# Acyl carrier protein minibinder: computational notebook

The target is the acyl carrier protein from Planctomycetota.

Target sequence: MPSRDEIFEKVKSALVDALGVDEEDVAPAATMVGDLGAESIDFLDIVFRLEKAFGIKISRGELFPEDVLSSTEFVTNGKVNAAGIAALKARMPFADLAKFEANPGVQNFANTLTVEDMVRYVQSKLAT

Starting design, the first baseline: SDADFDDKKELAKLAKKHKLNAPILKKYSKQILAHLKKYRKKVKKKEAEADSEEDKEDAEEFKRRFEEEVDYFVEILLKSHIRDQIKEVLNSN

Predicted structure:
């Protein structure tokens, strides 16, 4: 089992390669979308690189839950409702959703996933 | 340019595959073309980085995944368009 720091360095390398950002910008607290500028298509590139780097398989919706965020069942008046929050927590146990819960506008999800969340995701996949 | 021609050719193939009519193409073609441009850049970068046979296999797998993503992106646009049309019908009195 690689250490957290070993995982972080490989995640950083994947993000630098996929997004073209500087290594110094890839801090644990940096948000994937808001700070690093990741778009939907970049997540497929990131996923591919993480799969190869760690020998894991990543499902489409685990890192960007587009189906929840676009659902009228889970989104009311531009805000993710209680059922949607429950769905996000079930889908993404690795993610710290506390800040998003406090202000759950759909557009605010852009600033929810951090580099550290990505590290926690990889840790969870390797532990199983 | 040759890049613009290739993107328009691919857009035409997607329009045929997904049966995109003129109103849909007018509304979404810019988004689809932007997506195709980014897809092509990422595939070309991955192919250019490939040195070994394993790297070439990875590049082909990567290409297949982005092709699937482009199809999925078009399907999402179609679902959103149909949803908007249904809302307009339901709001009619």

Structures and binding effects here are computed, not measured, and any of them could be wrong.

## 1. Trial 1: positions 66 and 72

The thing to know about F to I at position 66 and Y to D at position 72, made together, is that they are predicted to leave the interaction with the target about as it was. Both residues sit on the binder's helix 3. F66 rests against the target's I41 and L44; I66 keeps only L44. Y72 lies against the target's R60, and D72 has no steady contact. Binder K46 gains a salt bridge with the target's D45, which may offset some of the loss. The baseline stays.

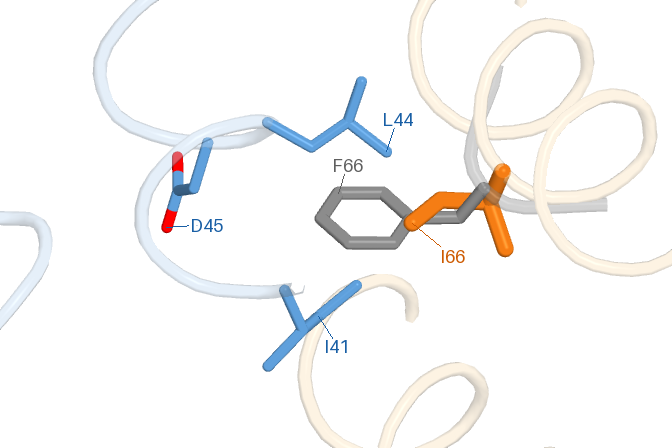
F66I on the binder, with the old side chain in gray, the new one in orange and the target's I41, L44 and D45 in blue. Throughout, dashed lines are the polar contacts of just the one model drawn; the text counts only contacts that most of the models share.

## 2. Trial 2: positions 46 and 69

In our computational screen, K to R at position 46 with E to R at position 69 is predicted to weaken binding greatly. In the baseline, K46 on helix 2 touches the target's F48 but sits near its like-charged R49. E69 on helix 3 touches L44 and forms a salt bridge with the target's R60. The new complex is not modelled reliably enough to read contacts. Arginine at 69 would put positive charge near R60, a likely cost, though the pair cannot be separated. The baseline is kept.

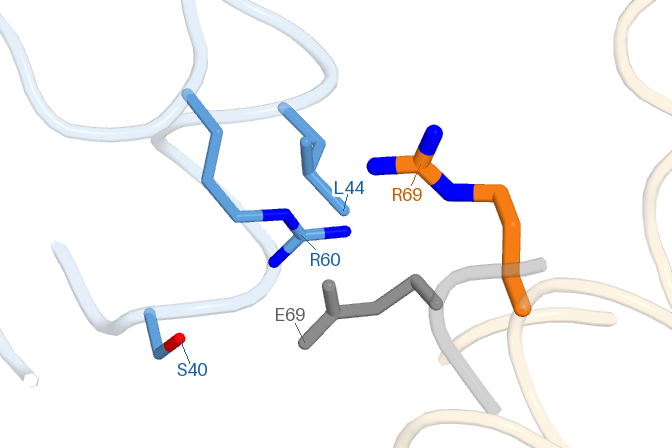
E69R laid onto the earlier design's pose, with the target's S40, L44 and R60.

## 3. Trial 3: positions 58 and 69

D to S at position 58, together with E to D at position 69, seems to diminish affinity, a plain loss in the prediction. Both positions are on helix 3. D58 touches the target's F48 and K52 and forms a salt bridge with K52; S58 makes only marginal contact with either. D69 keeps both of E69's interactions, with L44 and R60. The likelier reason is therefore the charge missing opposite K52, since serine is neutral. The baseline is unchanged.

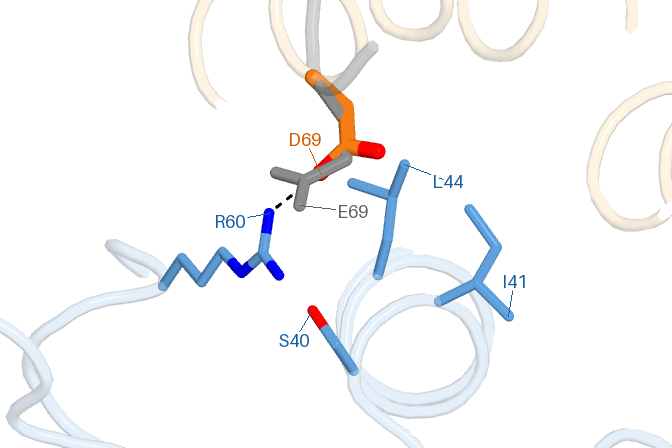
E69D on the binder, with the target's S40, I41, L44 and R60.

## 4. Trial 4: positions 42 and 66

The thing to know about K to R at position 42 and F to H at position 66 is that the pair is predicted to weaken the interaction with the target severely. K42, on helix 2, hydrogen-bonds to the backbone of the target's A18 and forms salt bridges with D42 and D45. F66 lies on the target's I41 and L44. No dependable contacts remain to read. Arginine keeps the positive charge, so charge alone does not explain the result; histidine is more polar than phenylalanine and may suit I41 and L44 poorly. The baseline stands.

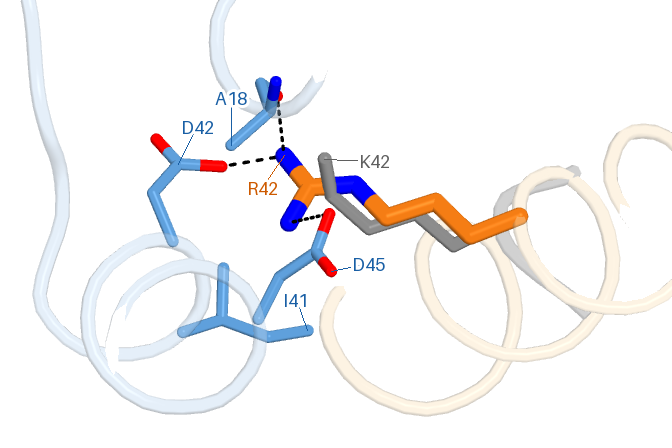
K42R on the binder, with the target's A18, I41, D42 and D45.

## 5. Trial 5: positions 38 and 42

In our computational screen, K to Y at position 38 with K to D at position 42 is predicted to weaken binding by a large margin. Both lysines are on helix 2. K38 touches the target's E39 and I41 and pairs with E39 in a salt bridge, while K42 pairs with D42 and D45. The new pose is too uncertain to interpret. Two positive charges are gone, and D42 on the binder now brings a negative charge towards acidic target residues, so repulsion is a reasonable inference. The baseline does not move.

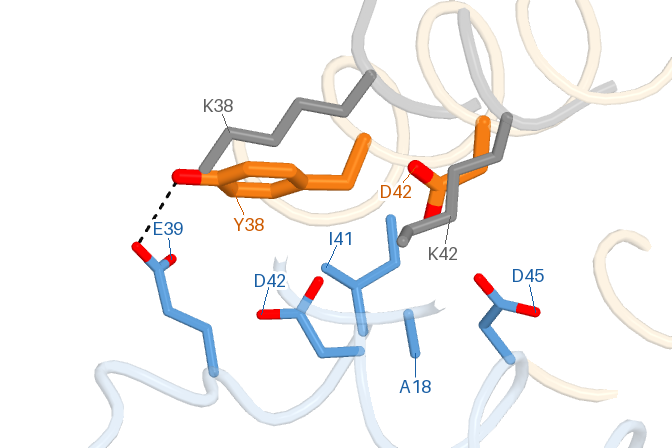
K42D and K38Y on the binder, with the target's A18, E39, I41, D42 and D45.

## 6. Trial 6: positions 46 and 69

K to M at position 46 and E to I at position 69 seem, in the prediction, to diminish affinity plainly. M46 still touches the target's F48 and no longer places a positive charge near R49. I69 still touches L44 but cannot form the salt bridge with the target's R60. Binder K38 gains a salt bridge with the target's D42, yet F66 loses both I41 and L44. That lost hydrophobic contact may outweigh the gain, though which substitution causes it is unclear. The baseline remains.

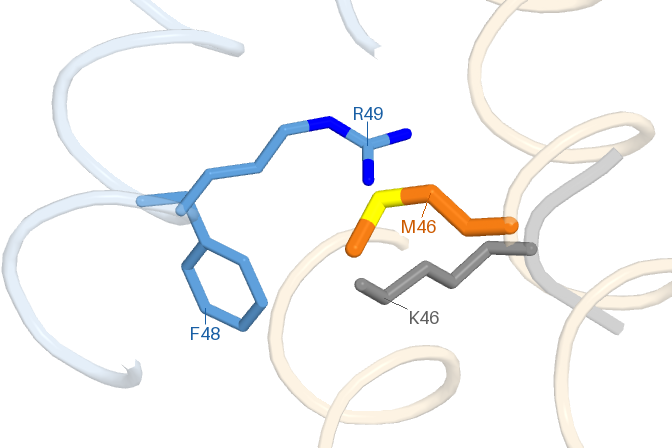
K46M on the binder, with the target's F48 and R49.

## 7. Trial 7: positions 42 and 69

The thing to know about K to L at position 42 and E to V at position 69 is that, combined, they are predicted to weaken the interaction with the target strongly. K42 serves the target's A18 backbone, D42 and D45; E69 serves L44 and R60. The model gives no trustworthy contacts for either replacement. Leucine and valine are uncharged, so neither can form the salt bridges of the residue it replaces, which probably contributes. The baseline is retained.

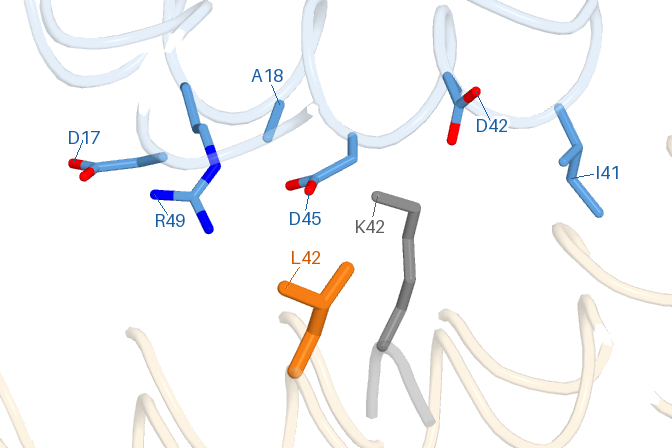
K42L on the binder, with the target's D17, A18, I41, D42, D45 and R49.

## 8. Trial 8: positions 49 and 62

In our computational screen, E to T at position 49 with F to M at position 62 is predicted to weaken binding, a plain rather than large effect. E49, on helix 2, makes only marginal contact with the target's R49, and T49 makes none that is steady. On helix 3, F62 sits against the target's D45 and F48; M62 keeps D45, gains L44 and loses F48. Elsewhere, binder K45 loses its hydrogen bond to the backbone of the target's D17, while E54 gains a salt bridge with K52. Losing the contact between two aromatic residues may matter, but several changes overlap. The baseline holds.

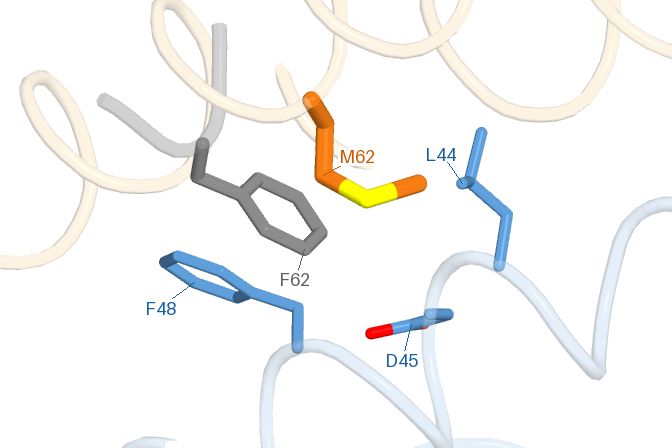
F62M on the binder, with the target's L44, D45 and F48.

## 9. Trial 9: positions 62 and 66

F to R at position 62 and F to H at position 66 seem to diminish affinity greatly, as modelled. These neighbours on helix 3 supply aromatic contact: F62 to the target's D45 and F48, F66 to I41 and L44. The resulting complex is too poorly defined for a contact comparison. Replacing both with more polar side chains probably costs hydrophobic contact, although the share due to each is unknown. The baseline carries on.

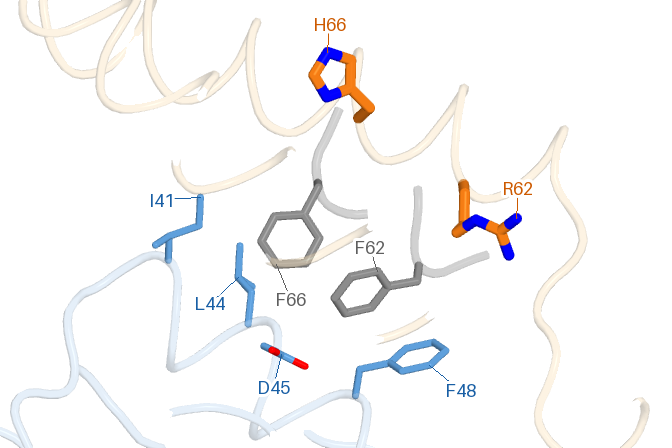
F66H and F62R laid onto the earlier design's pose, with the target's I41, L44, D45 and F48.

## 10. Trial 10: positions 58 and 69

The thing to know about D to T at position 58 and E to K at position 69 is that they are predicted to weaken the interaction with the target heavily. D58 forms a salt bridge with the target's K52, and E69 forms one with R60. Neither new side chain has a contact that can be relied on. Threonine has no charge to offer K52, and lysine would face R60 with a like charge, so lost attraction and added repulsion are both plausible. The baseline is not replaced.

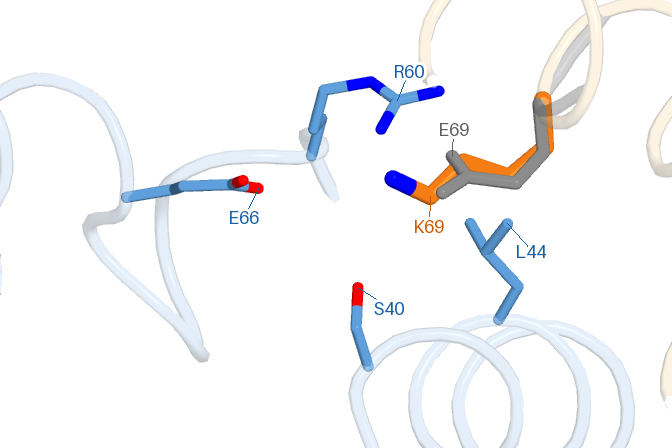
E69K laid onto the earlier design's pose, with the target's S40, L44, R60 and E66.

## 11. Trial 11: positions 46 and 61

In our computational screen, K to F at position 46 with E to W at position 61 is predicted to weaken binding by a wide margin. K46 touches the target's F48. E61, on helix 3, touches F48 too and forms a salt bridge with K52. The predicted arrangement is too unsure to show where the aromatic rings go. Tryptophan cannot replace E61's negative charge, and two bulky side chains near F48 may also crowd it. The baseline persists.

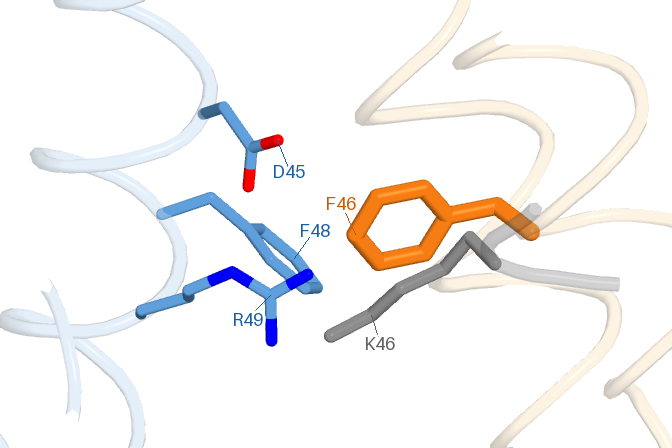
K46F on the binder, with the target's D45, F48 and R49.

## 12. Trial 12: positions 42 and 61

K to P at position 42 and E to F at position 61 seem to diminish affinity sharply in the prediction. K42 links helix 2 to the target's A18, D42 and D45; E61 links helix 3 to F48 and K52. Contacts in the new model are not firm enough to use. Proline disfavours the interior of a helix and has no charge, so it is probably a poor replacement for K42, while phenylalanine gives up E61's charge. The baseline is left in place.

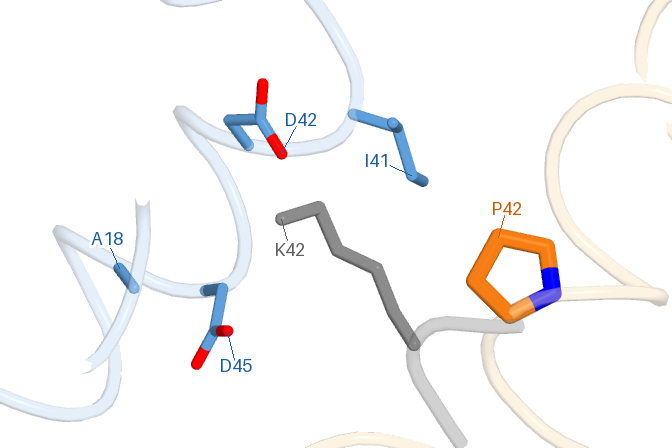
K42P on the binder, with the target's A18, I41, D42 and D45.

## 13. Trial 13: positions 42 and 66

The thing to know about K to R at position 42 and F to L at position 66 is that, as a pair, they are predicted to weaken the interaction with the target, plainly but not drastically. Again K42 faces the target's A18, D42 and D45, and F66 faces I41 and L44. No reliable contacts are available for R42 or L66. Both substitutions keep the broad character of the original, positive and hydrophobic respectively, so the contacts do not explain the loss. The baseline stays put.

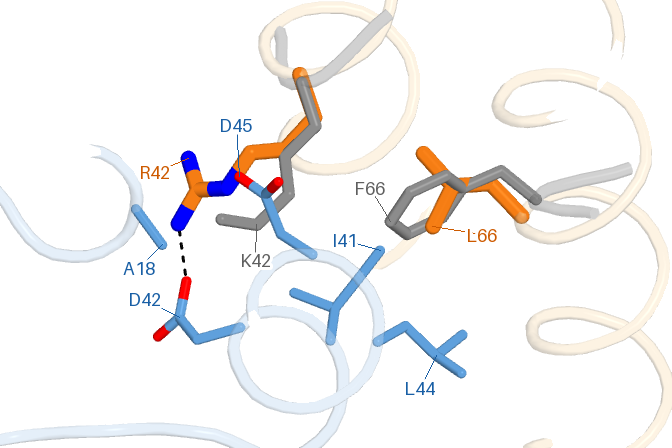
K42R and F66L on the binder, with the target's A18, I41, D42, L44 and D45.

## 14. Trial 14: positions 61 and 65

In our computational screen, E to R at position 61 with R to P at position 65 is predicted to weaken binding greatly. E61 pairs with the target's K52. R65, one turn along helix 3, touches F48 and pairs with E51, though it also lies near the like-charged K57. The new pose cannot be read with confidence. Arginine at 61 would oppose K52, and proline both removes R65's charge and tends to disturb a helix. The baseline continues.

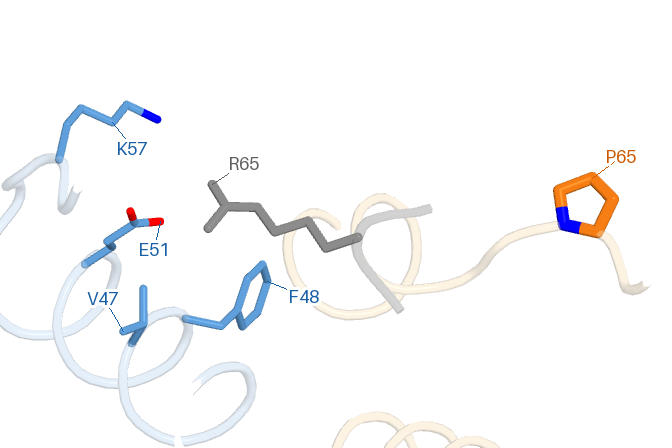
R65P laid onto the earlier design's pose, with the target's V47, F48, E51 and K57.

## 15. Trial 15: positions 38 and 49

K to W at position 38 and E to R at position 49 seem to diminish affinity substantially, according to the model. K38 touches the target's I41 and forms a salt bridge with E39. The binder's E49 only grazes the target's R49. Neither replacement settles into a well-defined contact. Tryptophan is uncharged and cannot keep the pairing with E39, while the binder's new arginine would meet the target's R49 with a like charge. The baseline is still in force.

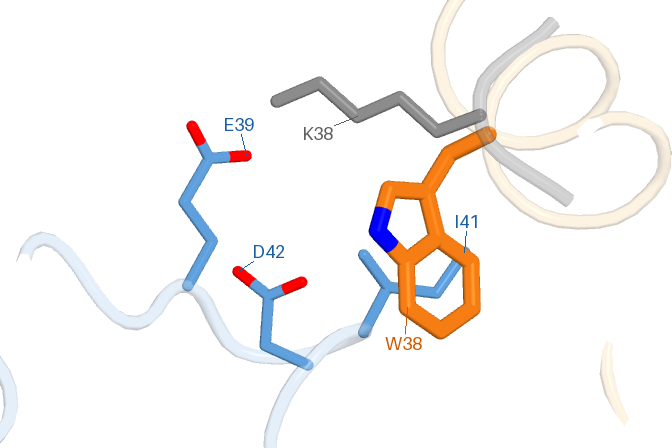
K38W laid onto the earlier design's pose, with the target's E39, I41 and D42.

## 16. Trial 16: positions 46 and 58

The thing to know about K to M at position 46 and D to L at position 58 is that they are predicted to weaken the interaction with the target, a plain loss. K46 touches the target's F48 near R49, and D58 touches F48 while pairing with K52. The model leaves the contacts of M46 and L58 unsettled. Leucine cannot supply the negative charge that D58 offers K52, a probable contributor. The baseline is untouched.

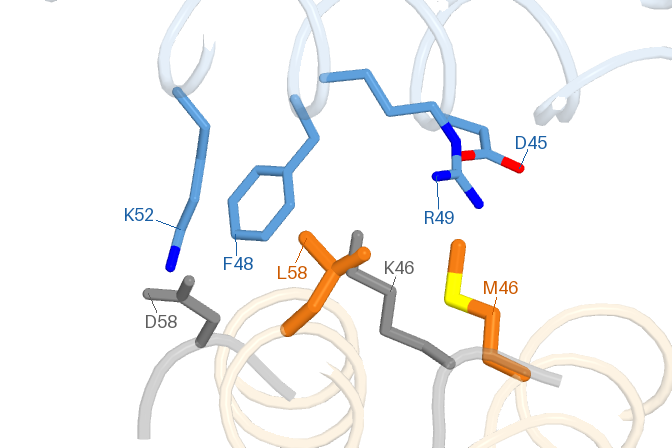
D58L and K46M on the binder, with the target's D45, F48, R49 and K52.

## 17. Trial 17: positions 46 and 66

In our computational screen, K to V at position 46 with F to M at position 66 is predicted to strengthen binding by a large margin. V46 keeps the contact with the target's F48 without a positive charge near R49, and M66 keeps both I41 and L44. Binder K38 gains a salt bridge with D42, K42 gains contact with I41, and D55 gains a salt bridge with K52. In exchange, E61 loses F48 and K52, and R65 loses F48. Relief of like charge may help, but K46M removes that charge too and does not gain, so the credit stays with the pair. This design becomes the new baseline.

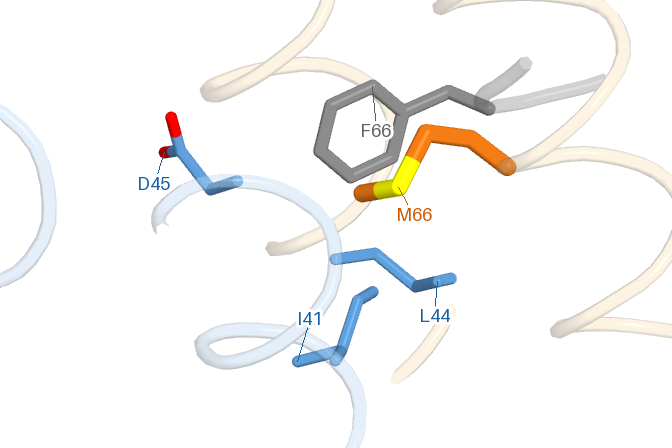
F66M on the binder, with the target's I41, L44 and D45.

## 18. Trial 18: positions 35 and 69

H to L at position 35 and E to F at position 69 seem to enhance affinity, a plain gain in the prediction. On helix 2, L35 keeps H35's contact with the target's I41. In the current baseline, E69 hydrogen-bonds to S40 and touches I41 and L44; F69 gives up the hydrogen bond but lies against all three. Phenylalanine's larger hydrophobic surface probably suits I41 and L44, although H35L may share the credit. The baseline now carries these two substitutions as well.

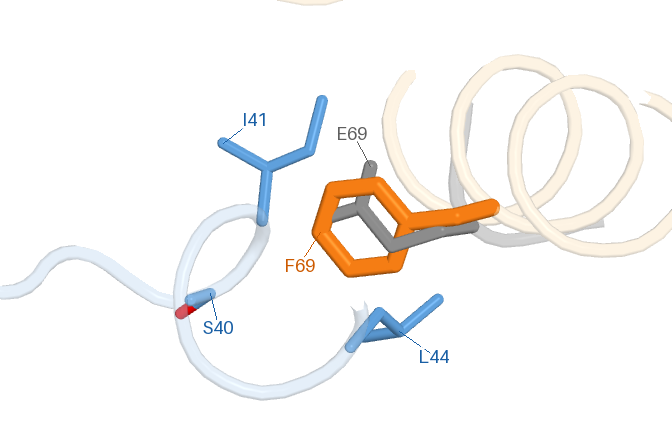
E69F on the binder, with the target's S40, I41 and L44.

## 19. Trial 19: positions 39 and 58

The thing to know about Y to L at position 39 and D to E at position 58 is that they are predicted to leave the interaction with the target about the same. On helix 2, Y39 makes only slight contact with the target's I41, and so does L39. On helix 3, E58 keeps both of D58's interactions, contact with F48 and the salt bridge with K52. The preserved negative charge fits the unchanged result. The baseline stays as it is.

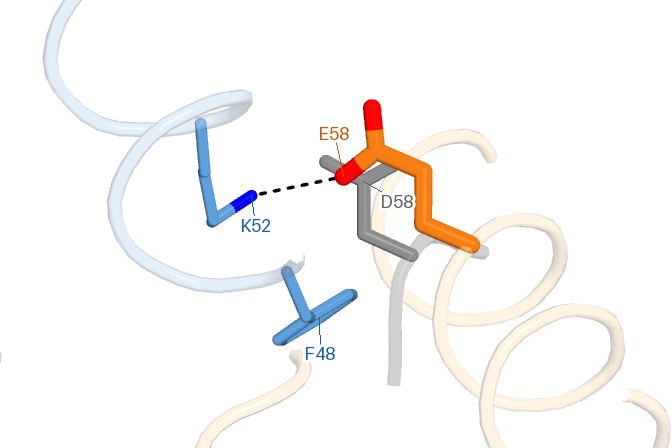
D58E on the binder, with the target's F48 and K52.

## The final design

The best design is the baseline from trial 18, carrying H35L, K46V, F66M and E69F. It is predicted to bind far better than the starting design.

Final design: SDADFDDKKELAKLAKKHKLNAPILKKYSKQILALLKKYRKKVKKVEAEADSEEDKEDAEEFKRRMEEFVDYFVEILLKSHIRDQIKEVLNSN

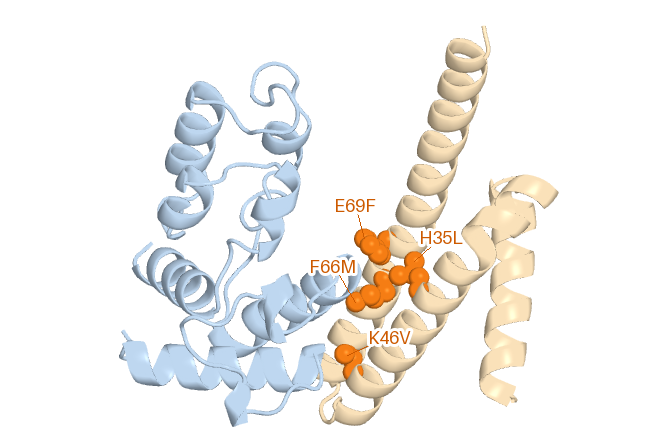
The whole final complex, with the target in pale blue, the binder in pale orange and the side chains that differ from the start as orange spheres.

## What this target wants from a binder

The predictions favor a binder that pairs positive charge on helix 2 with the target's acidic residues and lays hydrophobic side chains along I41, L44 and F48. Every trial here changes two positions, so each lesson is provisional.

On helix 2, position 38 favors lysine, which reaches E39 and D42; the uncharged aromatics Y and W both appear in large losses. Position 42 also favors lysine, beside A18, D42 and D45. R, D, L and P all accompany losses there, so positive charge alone may not be enough. Position 46 does best as valine against F48, but only alongside F66M; R, M and F all appear in losing pairs. Leucine at 35 is compatible with I41.

On helix 3, position 58 favors a negative charge facing K52: E holds steady, while S, T and L accompany losses. Phenylalanine is the better-supported choice at 62, since M and R both come with losses. Position 66 wants a hydrophobic side chain against I41 and L44. Methionine appears in the large gain, isoleucine is tolerated, leucine comes with a loss, and histidine is best avoided. At 69, phenylalanine reaches S40, I41 and L44 in the improved design. The smaller I and V accompany losses in the earlier one, as do R and K, which bring positive charge near R60.

Above all, the predictions advise against removing the charges that face E39, D42, D45 and K52, or placing positive charge beside R49 and R60.